The starting design is an antibody Fv set against an RNA-binding S4 domain-containing protein from Micrococcaceae. VH reaches the target's loops and a neighbouring helix, mainly through CDR-H2 and CDR-H3, while VL meets a largely positive surface with acidic side chains. All structures and binding outcomes here are computed predictions, not measurements.

Target: MSTDPEPLSIRDDMIRLGQAMKLANLVEDGQQARTVITEGYVSVNGRTVTERGRQLHPGDVIEFSGRAVRLEKEA

Starting design: VH: EVQLVESGGGLVQPGRSLRLSCTASGFTITDYRMSWVRQAPGKGLEWVAEIRNRLGKVHTEYAESVKGRFTISRDDSKSIVYLQMNSLRTEDTALYYCTRKDLIVSEGTSNYYEGILVWGKGTTVTVSS VL: DIQMTQSPSSVSASVGDRVTITCRASQSIDDDLNWYQQKPGKAPKLLIYAASSLQSGVPSRFSGSGSGTDFTLTISSLQPEDFASYFCQQGETTRLTFGGGTKVEME

Here is the predicted structure of the unmutated complex.
Amino acid sequence: MSTDPEPLSIRDDMIRLGQAMKLANLVEDGQQARTVITEGYVSVNGRTVTERGRQLHPGDVIEFSGRAVRLEKEA
Amino acid sequence: EVQLVESGGGLVQPGRSLRLSCTASGFTITDYRMSWVRQAPGKGLEWVAEIRNRLGKVHTEYAESVKGRFTISRDDSKSIVYLQMNSLRTEDTALYYCTRKDLIVSEGTSNYYEGILVWGKGTTVTVSS
Amino acid sequence: DIQMTQSPSSVSASVGDRVTITCRASQSIDDDLNWYQQKPGKAPKLLIYAASSLQSGVPSRFSGSGSGTDFTLTISSLQPEDFASYFCQQGETTRLTFGGGTKVEME
């Protein structure tokens, strides 16, 4: 059961899912990101996403492996 | 100023050990993926090992060619990254660079990428009878 | 590990020539491909990241293209300072791998 999402600061208004997961240290590398996303282990805003190139924006929440990360725009 | 300075290279016989040091300044090494990349004389670049934090723990990874013989480590209080090289072979002869991988934000896009932006000058290891 | 096959291993060219270097990955790396320039006696310098994005301070005569497995670095009009070795590098996996390099030499 997820607690409060950890913040993940991004400089722009968008980041791709696989990149966000690497930046947040949810995965080891791009290959792991591709695998866990395409196999359906990753949720964005409560819904499973299978495209590692899915565009995410500030406010979006990624869930994987018992962790949750919310995207926030860098001040 | 961000800098990486390697030391500890030298001439050693096969089967012996060396420890390389990389002194970092201008940044906190625990915030980055720190690596060793080597280049044999007249040859290409070969990534050797990486150390980083993940989920509050130190993680390491090694190239297959050095796994079991080399150990990457760091001393956070001194800002030093080490490469302990055991059971050295002649094919380990190279210039060893300490490197820092950075996150790069592309101008005009919102994507985040990675690249090795900071390289030291390298330290030479020669393994010869 | 992902193998990176870079070609040619060397090219002789003159100032003003267009130079094209290719890099092929043994499996898809999407756009996670970097290009580095290395001059004799110096550490490599990042030129291009994400297959096609120029690093800050890199002249516009350098361009990169490709995705998946096939990538190209192009120097549109070779300058005297561009005689150097060039390396591609995939970042898809933690165990990074480099192409074998291309030495661009004065003809």
């Amino acid at each position: 059961m997820s607690t409060d999402p950890e913040p993940l600061s991004i400089r722009d208004d968008m980041i791709r899912l696989g990149q966000a997961m690497k930046l947040a240290n949810l995965v080891e590398d791009g290959q792991q990101a591709r695998t866990v996303i395409t196999e359906g282990y990753v949720s964005v805003n409560g819904r499973t996403v299978t495209e590692r190139g899915r565009q995410l924006h500030p406010g979006d929440v990624i869930e994987f492996s018992g962790r949750a990360v919310r995207l926030e725009k860098e001040a | 100023e961000v800098q990486l300075v390697e030391s500890g290279g030298g001439l050693v016989q096969p089967g012996r050990s060396l420890r390389l040091s990389c002194t970092a300044s201008g940044f906190t090494i625990t915030d980055y993926r720190m690596s060793w990349v080597r280049q044999a004389p007249g040859k290409g670049l070969e990534w050797v090992a990486e150390i980083r934090n993940r989920l509050g723990k130190v993680h390491t990874e090694y190239a297959e060619s050095v796994k079991g013989r080399f150990t990457i480590s760091r001393d956070d209080s001194k800002s030093i990254v080490y490469l302990q090289m055991n059971s050295l072979r002649t094919e380990d002869t190279a210039l060893y660079y300490c490197t820092r991988k950075d996150l790069i934000v592309s101008e005009g896009t919102s994507n985040y990428y990675e690249g090795i932006l900071v390289w030291g000058k390298g330290t030479t290891v020669t393994v010869s009878s | 590990d992902i193998q990176m096959t870079q070609s040619p291993s060397s090219v002789s060219a003159s100032v003003g020539d267009r130079v094209t270097i290719t890099c092929r990955a043994s499996q898809s790396i999407d756009d996670d491909l970097n290009w580095y320039q290395q001059k004799p006696g110096k550490a490599p310098k990042l030129l291009i990241y994400a297959a096609s994005s120029l690093q800050s301070g890199v002249p516009s005569r350098f361009s990169g293209s490709g995705s998946g497995t096939d990538f190209t670095l192009t120097i549109s009009s070779l300058q005297p300072e561009d005689f150097a070795s060039y390396f591609c590098q995939q970042g898809e996996t933690t165990r990074l791998t480099f192409g074998g390099g291309t030495k661009v030499e004065m003809e």

Numbering runs sequentially along each chain. Each mutant is compared with the baseline, the best design so far.

## VH 109 and 111

VH T109 grazes target D12, and VH N111 hydrogen-bonds to target R16. Does T to G at position 109, with N to L at position 111, make the modelled binder stickier?

No, it is predicted to be about equally sticky. Both new residues only brush the target. The R16 bond disappears, as does one from the VH S110 backbone to target D12, so neither seems essential.

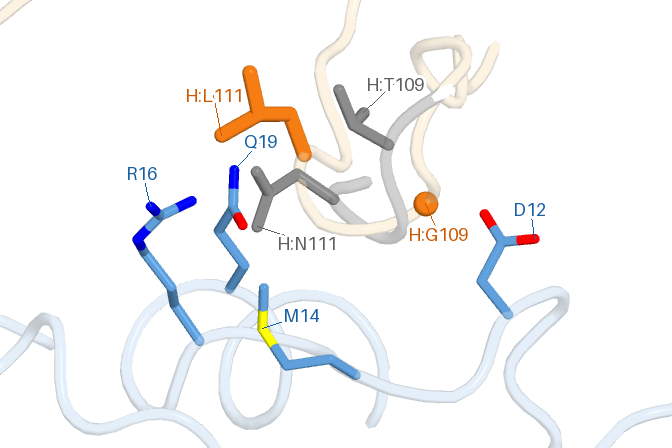
VH T to G at position 109 and N to L at position 111, with old side chains gray, new ones orange, and target D12, M14, R16 and Q19 blue. The close-ups each come from a single predicted structure, whose polar contacts are dashed; a bond that most other predictions lack is treated as absent in the text.

## VH 113

VH Y113 hydrogen-bonds to target R16. Does Y to K at position 113 improve predicted binding?

No, it is roughly neutral. Lysine just reaches target Q19, and VH N111 switches its hydrogen bond from R16 to Q19, perhaps compensating.

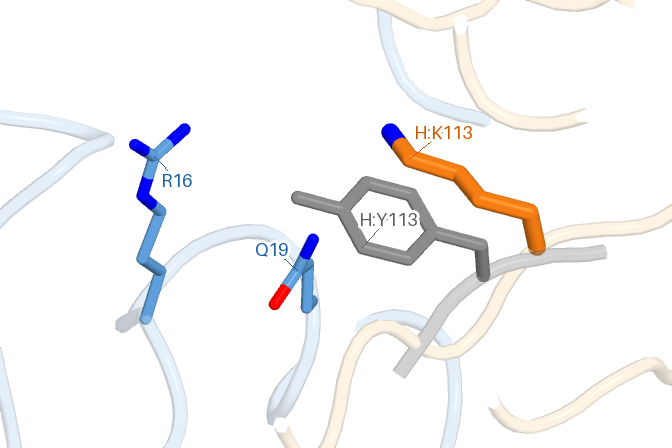
VH Y to K at position 113, with target R16 and Q19.

## VH 53

VH N53 has no lasting target contact. Does N to H at position 53 raise computed binding?

It doesn't; the prediction is flat. Histidine is equally uninvolved, although VH R54 gains a hydrogen bond to the target N25 backbone.

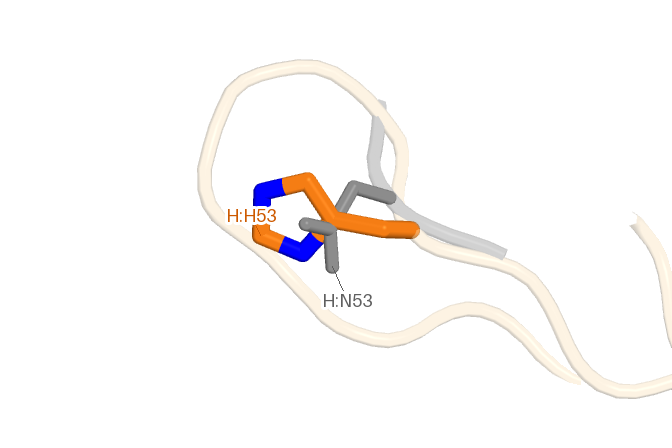
VH N to H at position 53, with no target residue close enough to draw.

## VL 92

VL E92 rests against target G30 and Q31, bonds to them backbone to backbone, and forms salt bridges with target R34 and R52. Does E to K at position 92 make the modelled binder stickier?

No, it is predicted to be less sticky. The mutant cannot be placed reliably, but a positive charge beside those arginines would probably be repelled.

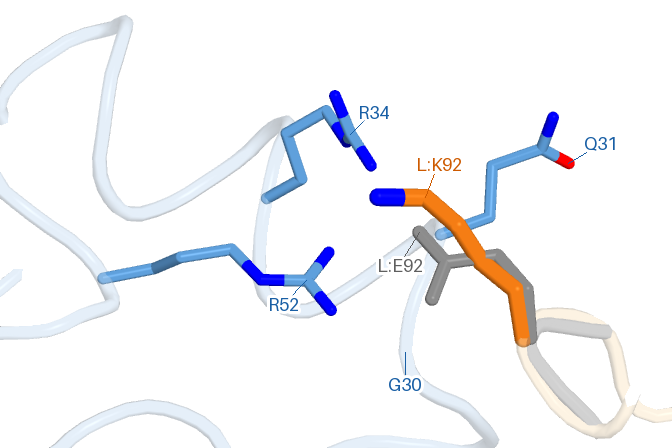
VL E to K at position 92, overlaid on the baseline pose, with target G30, Q31, R34 and R52.

## VH 113 again

The baseline keeps VH Y113 and its bond to target R16. Does Y to F at position 113 improve predicted binding?

No, it makes little difference. Without the hydroxyl, the ring merely skims target Q19, again suggesting that the bond is dispensable.

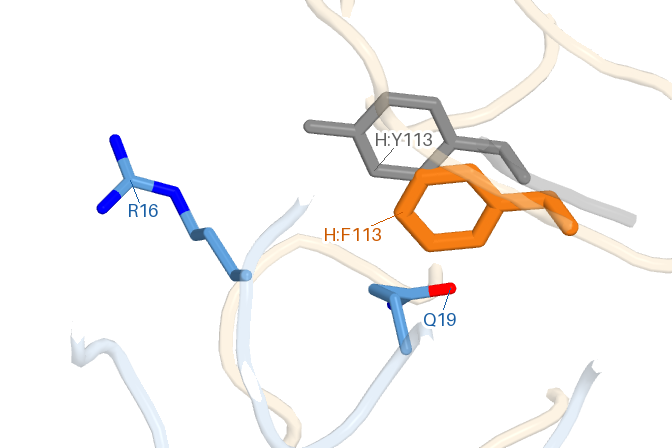
VH Y to F at position 113, with target R16 and Q19.

## VH 55 and 111

VH L55 brushes target N25 and R67, while VH N111 bonds to target R16. Does L to G at position 55, with N to S at position 111, raise computed binding?

It doesn't; the prediction stays level. Glycine makes no stable contact, and serine grazes target Q19. Each substitution may be neutral, or their effects may cancel.

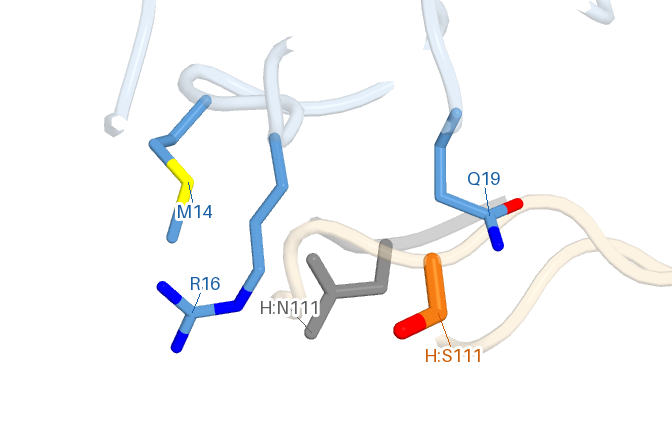
VH N to S at position 111, with target M14, R16 and Q19.

## VH 110 and VL 30

VH S110 lies against target D12 and M14 and hydrogen-bonds to both; VL D30 forms salt bridges with target R34 and R52. Does S to F at VH position 110, with D to N at VL position 30, make the modelled binder stickier?

No, it is expected to be less sticky, and its placement is uncertain. Phenylalanine may crowd the target loop, and asparagine gives up a complementary charge. Either could be responsible.

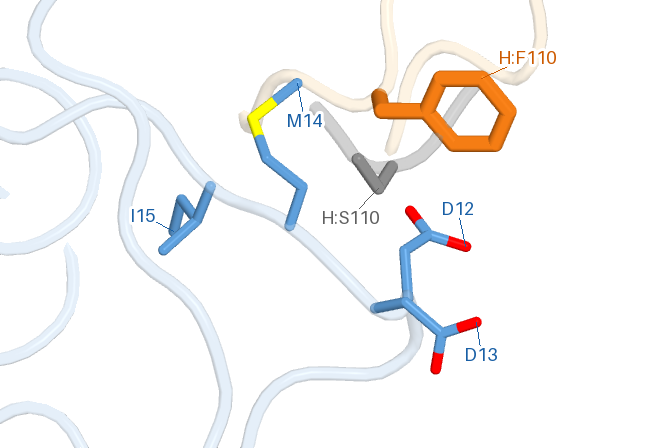
VH S to F at position 110, with target D12, D13, M14 and I15.

## VH 112

VH Y112 nestles against target I10, I15 and L23, hydrogen-bonds to the target R11 backbone, and bonds through its own backbone to target Q19. Does Y to L at position 112 improve predicted binding?

No, it makes it worse. No dependable pose emerges, but leucine is probably too short to span this hydrophobic patch, and it lacks the hydroxyl.

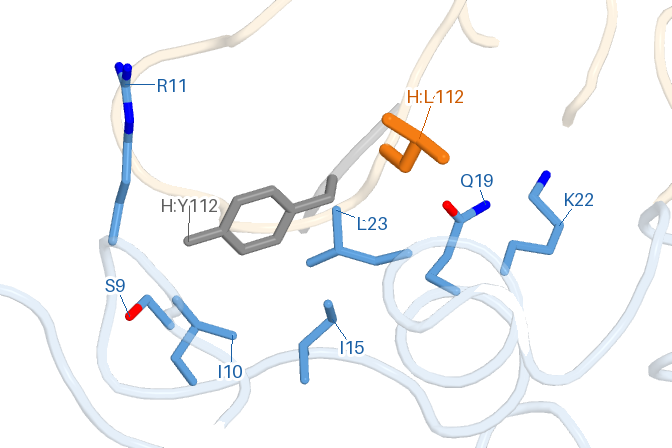
VH Y to L at position 112, with target residues including I10, R11, I15, Q19 and L23.

## VH 54

VH R54 lies along target E28 in a salt bridge and hydrogen-bonds to the target L26 backbone. Does R to L at position 54 raise computed binding?

It doesn't; the prediction is about the same. Leucine settles against target N25, and VH N111 loses its bond to target R16. New packing may offset the lost polar contacts.

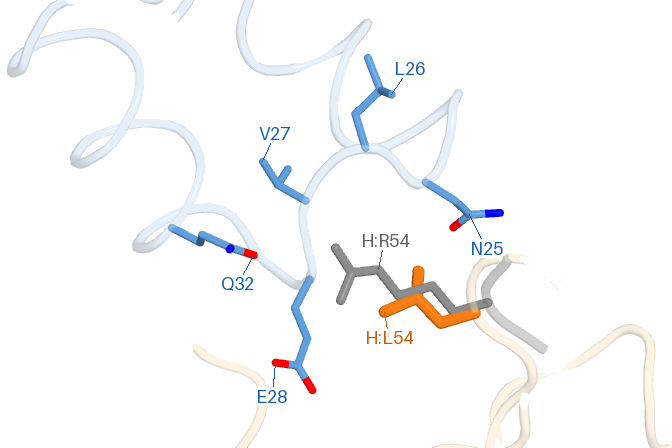
VH R to L at position 54, with target N25, L26, V27, E28 and Q32.

## VH 55 and VL 92

VH L55 skims target N25 and R67. VL E92 contacts target G30 and Q31 and pairs with target R34 and R52. Does L to R at VH position 55, with E to F at VL position 92, make the modelled binder stickier?

Yes, it is predicted to be far stickier, and both substitutions enter the baseline. F92 keeps the backbone bonds and packing, trading its salt bridges for close contact with R34. R55 lies against R67 despite their like charges, and VH R54 gains a bond to the N25 backbone. Broader packing may explain the gain, but neither substitution can be credited alone.

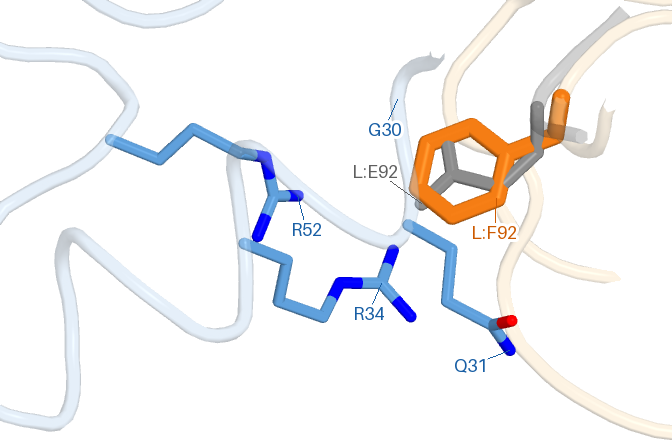
VL E to F at position 92, with target G30, Q31, R34 and R52.

## VH 105

VH V105 leans on target R11. Does V to Y at position 105 improve predicted binding?

Yes, and this mutant becomes the baseline. Tyrosine keeps the R11 contact and adds a hydrogen bond to target D12. A flat ring with a polar tip likely suits these neighbouring loop residues.

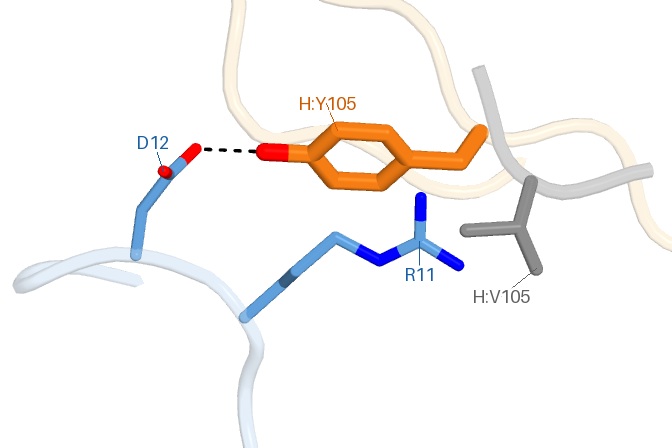
VH V to Y at position 105, with target R11 and D12.

## VH 111 alone

In this baseline, VH N111 only brushes target R16 and Q19. Does N to S at position 111 raise computed binding?

It does, and serine is carried forward. It sits against Q19, perhaps because its smaller size allows a closer fit. Its earlier neutral result came alongside VH G55 on a different baseline, which may have hidden the benefit.

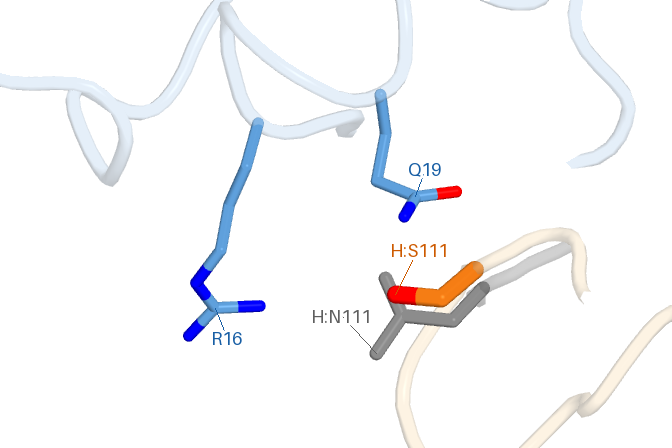
VH N to S at position 111, with target R16 and Q19.

## VL 94

VL T94 hydrogen-bonds to target D29 through both backbone and side chain. Does T to Y at position 94 make the modelled binder stickier?

No, predicted stickiness is about equal. The backbone bond survives, while the side-chain bond goes, along with one from VL S28 to target R34. The backbone contact may matter more here.

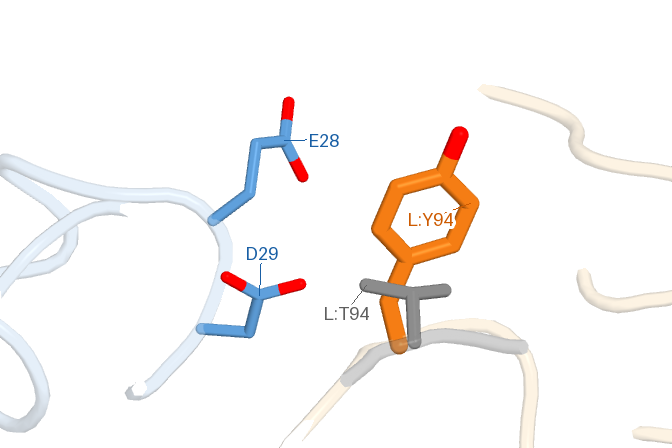
VL T to Y at position 94, with target E28 and D29.

## Lysine at VH 105

VH Y105 rests on target R11 and bonds to target D12. Does Y to K at position 105 improve predicted binding?

No, it weakens it. Lysine holds no steady contact, possibly because R11 repels it. VH S110 now bonds to D12 through its backbone instead of its side chain, and VH S111 loses its packing against target Q19.

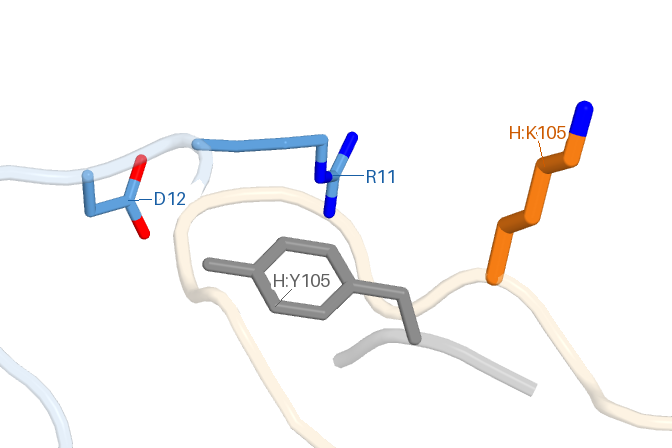
VH Y to K at position 105, with target R11 and D12.

## Glutamate at VH 105

The baseline retains VH Y105 against target R11 and D12. Does Y to E at position 105 raise computed binding?

It doesn't; it lowers it. Glutamate lies against R11 and forms a salt bridge, but the D12 bonds from Y105 and VH S110 vanish. A charge that suits R11 may be unwelcome beside acidic D12.

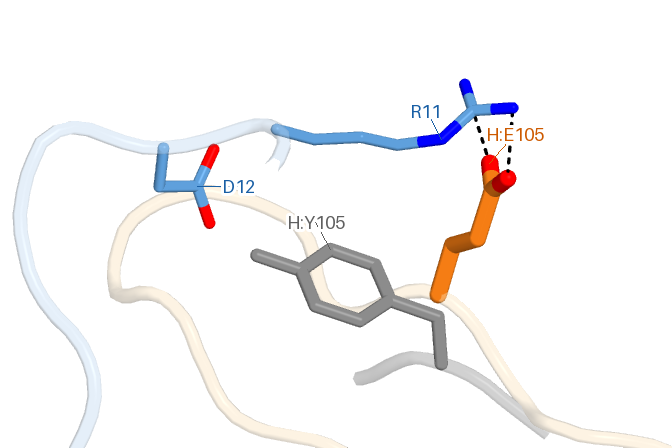
VH Y to E at position 105, with target R11 and D12.

## VH 54 again

VH R54 still lies along target E28 in a salt bridge. Does R to Q at position 54 make the modelled binder stickier?

No, it is predicted to be similarly sticky, so arginine stays. Glutamine rests against target N25 and bonds to its backbone. As with leucine, N25 seems to offer an alternative contact.

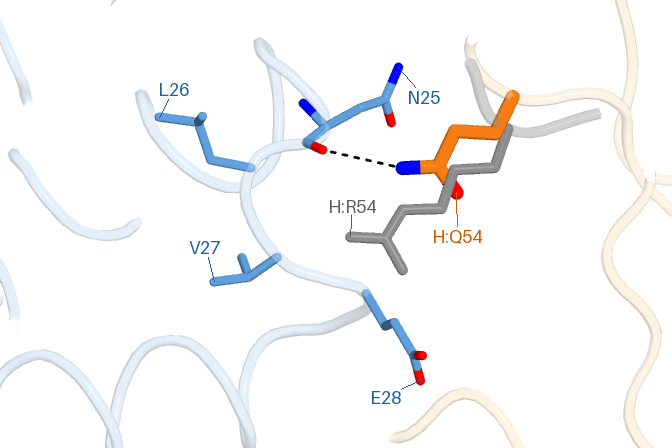
VH R to Q at position 54, with target N25, L26, V27 and E28.

## What does this target want?

The best design carries VH R55, Y105 and S111 with VL F92. It is predicted to bind far better than the start, with moderate confidence in the modelled interface.

Final design: VH: EVQLVESGGGLVQPGRSLRLSCTASGFTITDYRMSWVRQAPGKGLEWVAEIRNRRGKVHTEYAESVKGRFTISRDDSKSIVYLQMNSLRTEDTALYYCTRKDLIYSEGTSSYYEGILVWGKGTTVTVSS VL: DIQMTQSPSSVSASVGDRVTITCRASQSIDDDLNWYQQKPGKAPKLLIYAASSLQSGVPSRFSGSGSGTDFTLTISSLQPEDFASYFCQQGFTTRLTFGGGTKVEME

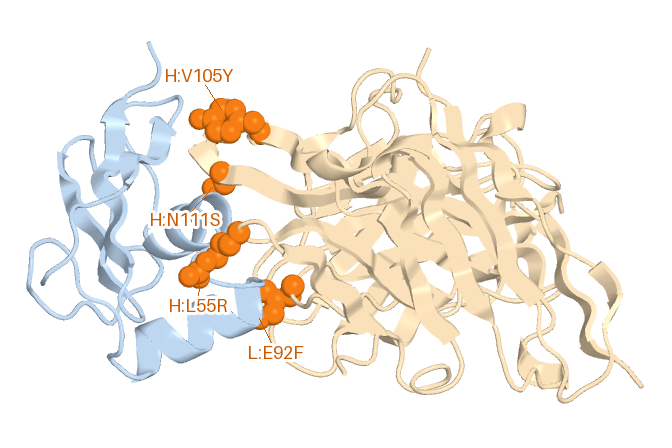
The final complex, with the target pale blue, the binder pale orange, and side chains that differ from the start as orange spheres.

The predictions favor aromatic side chains at key sites: VH Y112 on hydrophobic target I15 and L23, and VH Y105 across target R11 and D12. They favor VL F92, against target G30, Q31 and R34, together with VH R55 against target R67, although these are tested only as a pair. Small serine suits VH position 111, beside target Q19.

Salt bridges surround this packing: VL D30 with target R34 and R52, VL D32 with target K22, and VH R52 with target E28. Their individual value is untested. VH positions 53, 54 and 113 and VL position 94 tolerate the substitutions tried.

The predictions argue against lysine at VL 92, lysine or glutamate at VH 105, leucine at VH 112, and combining bulky VH F110 with uncharged VL N30.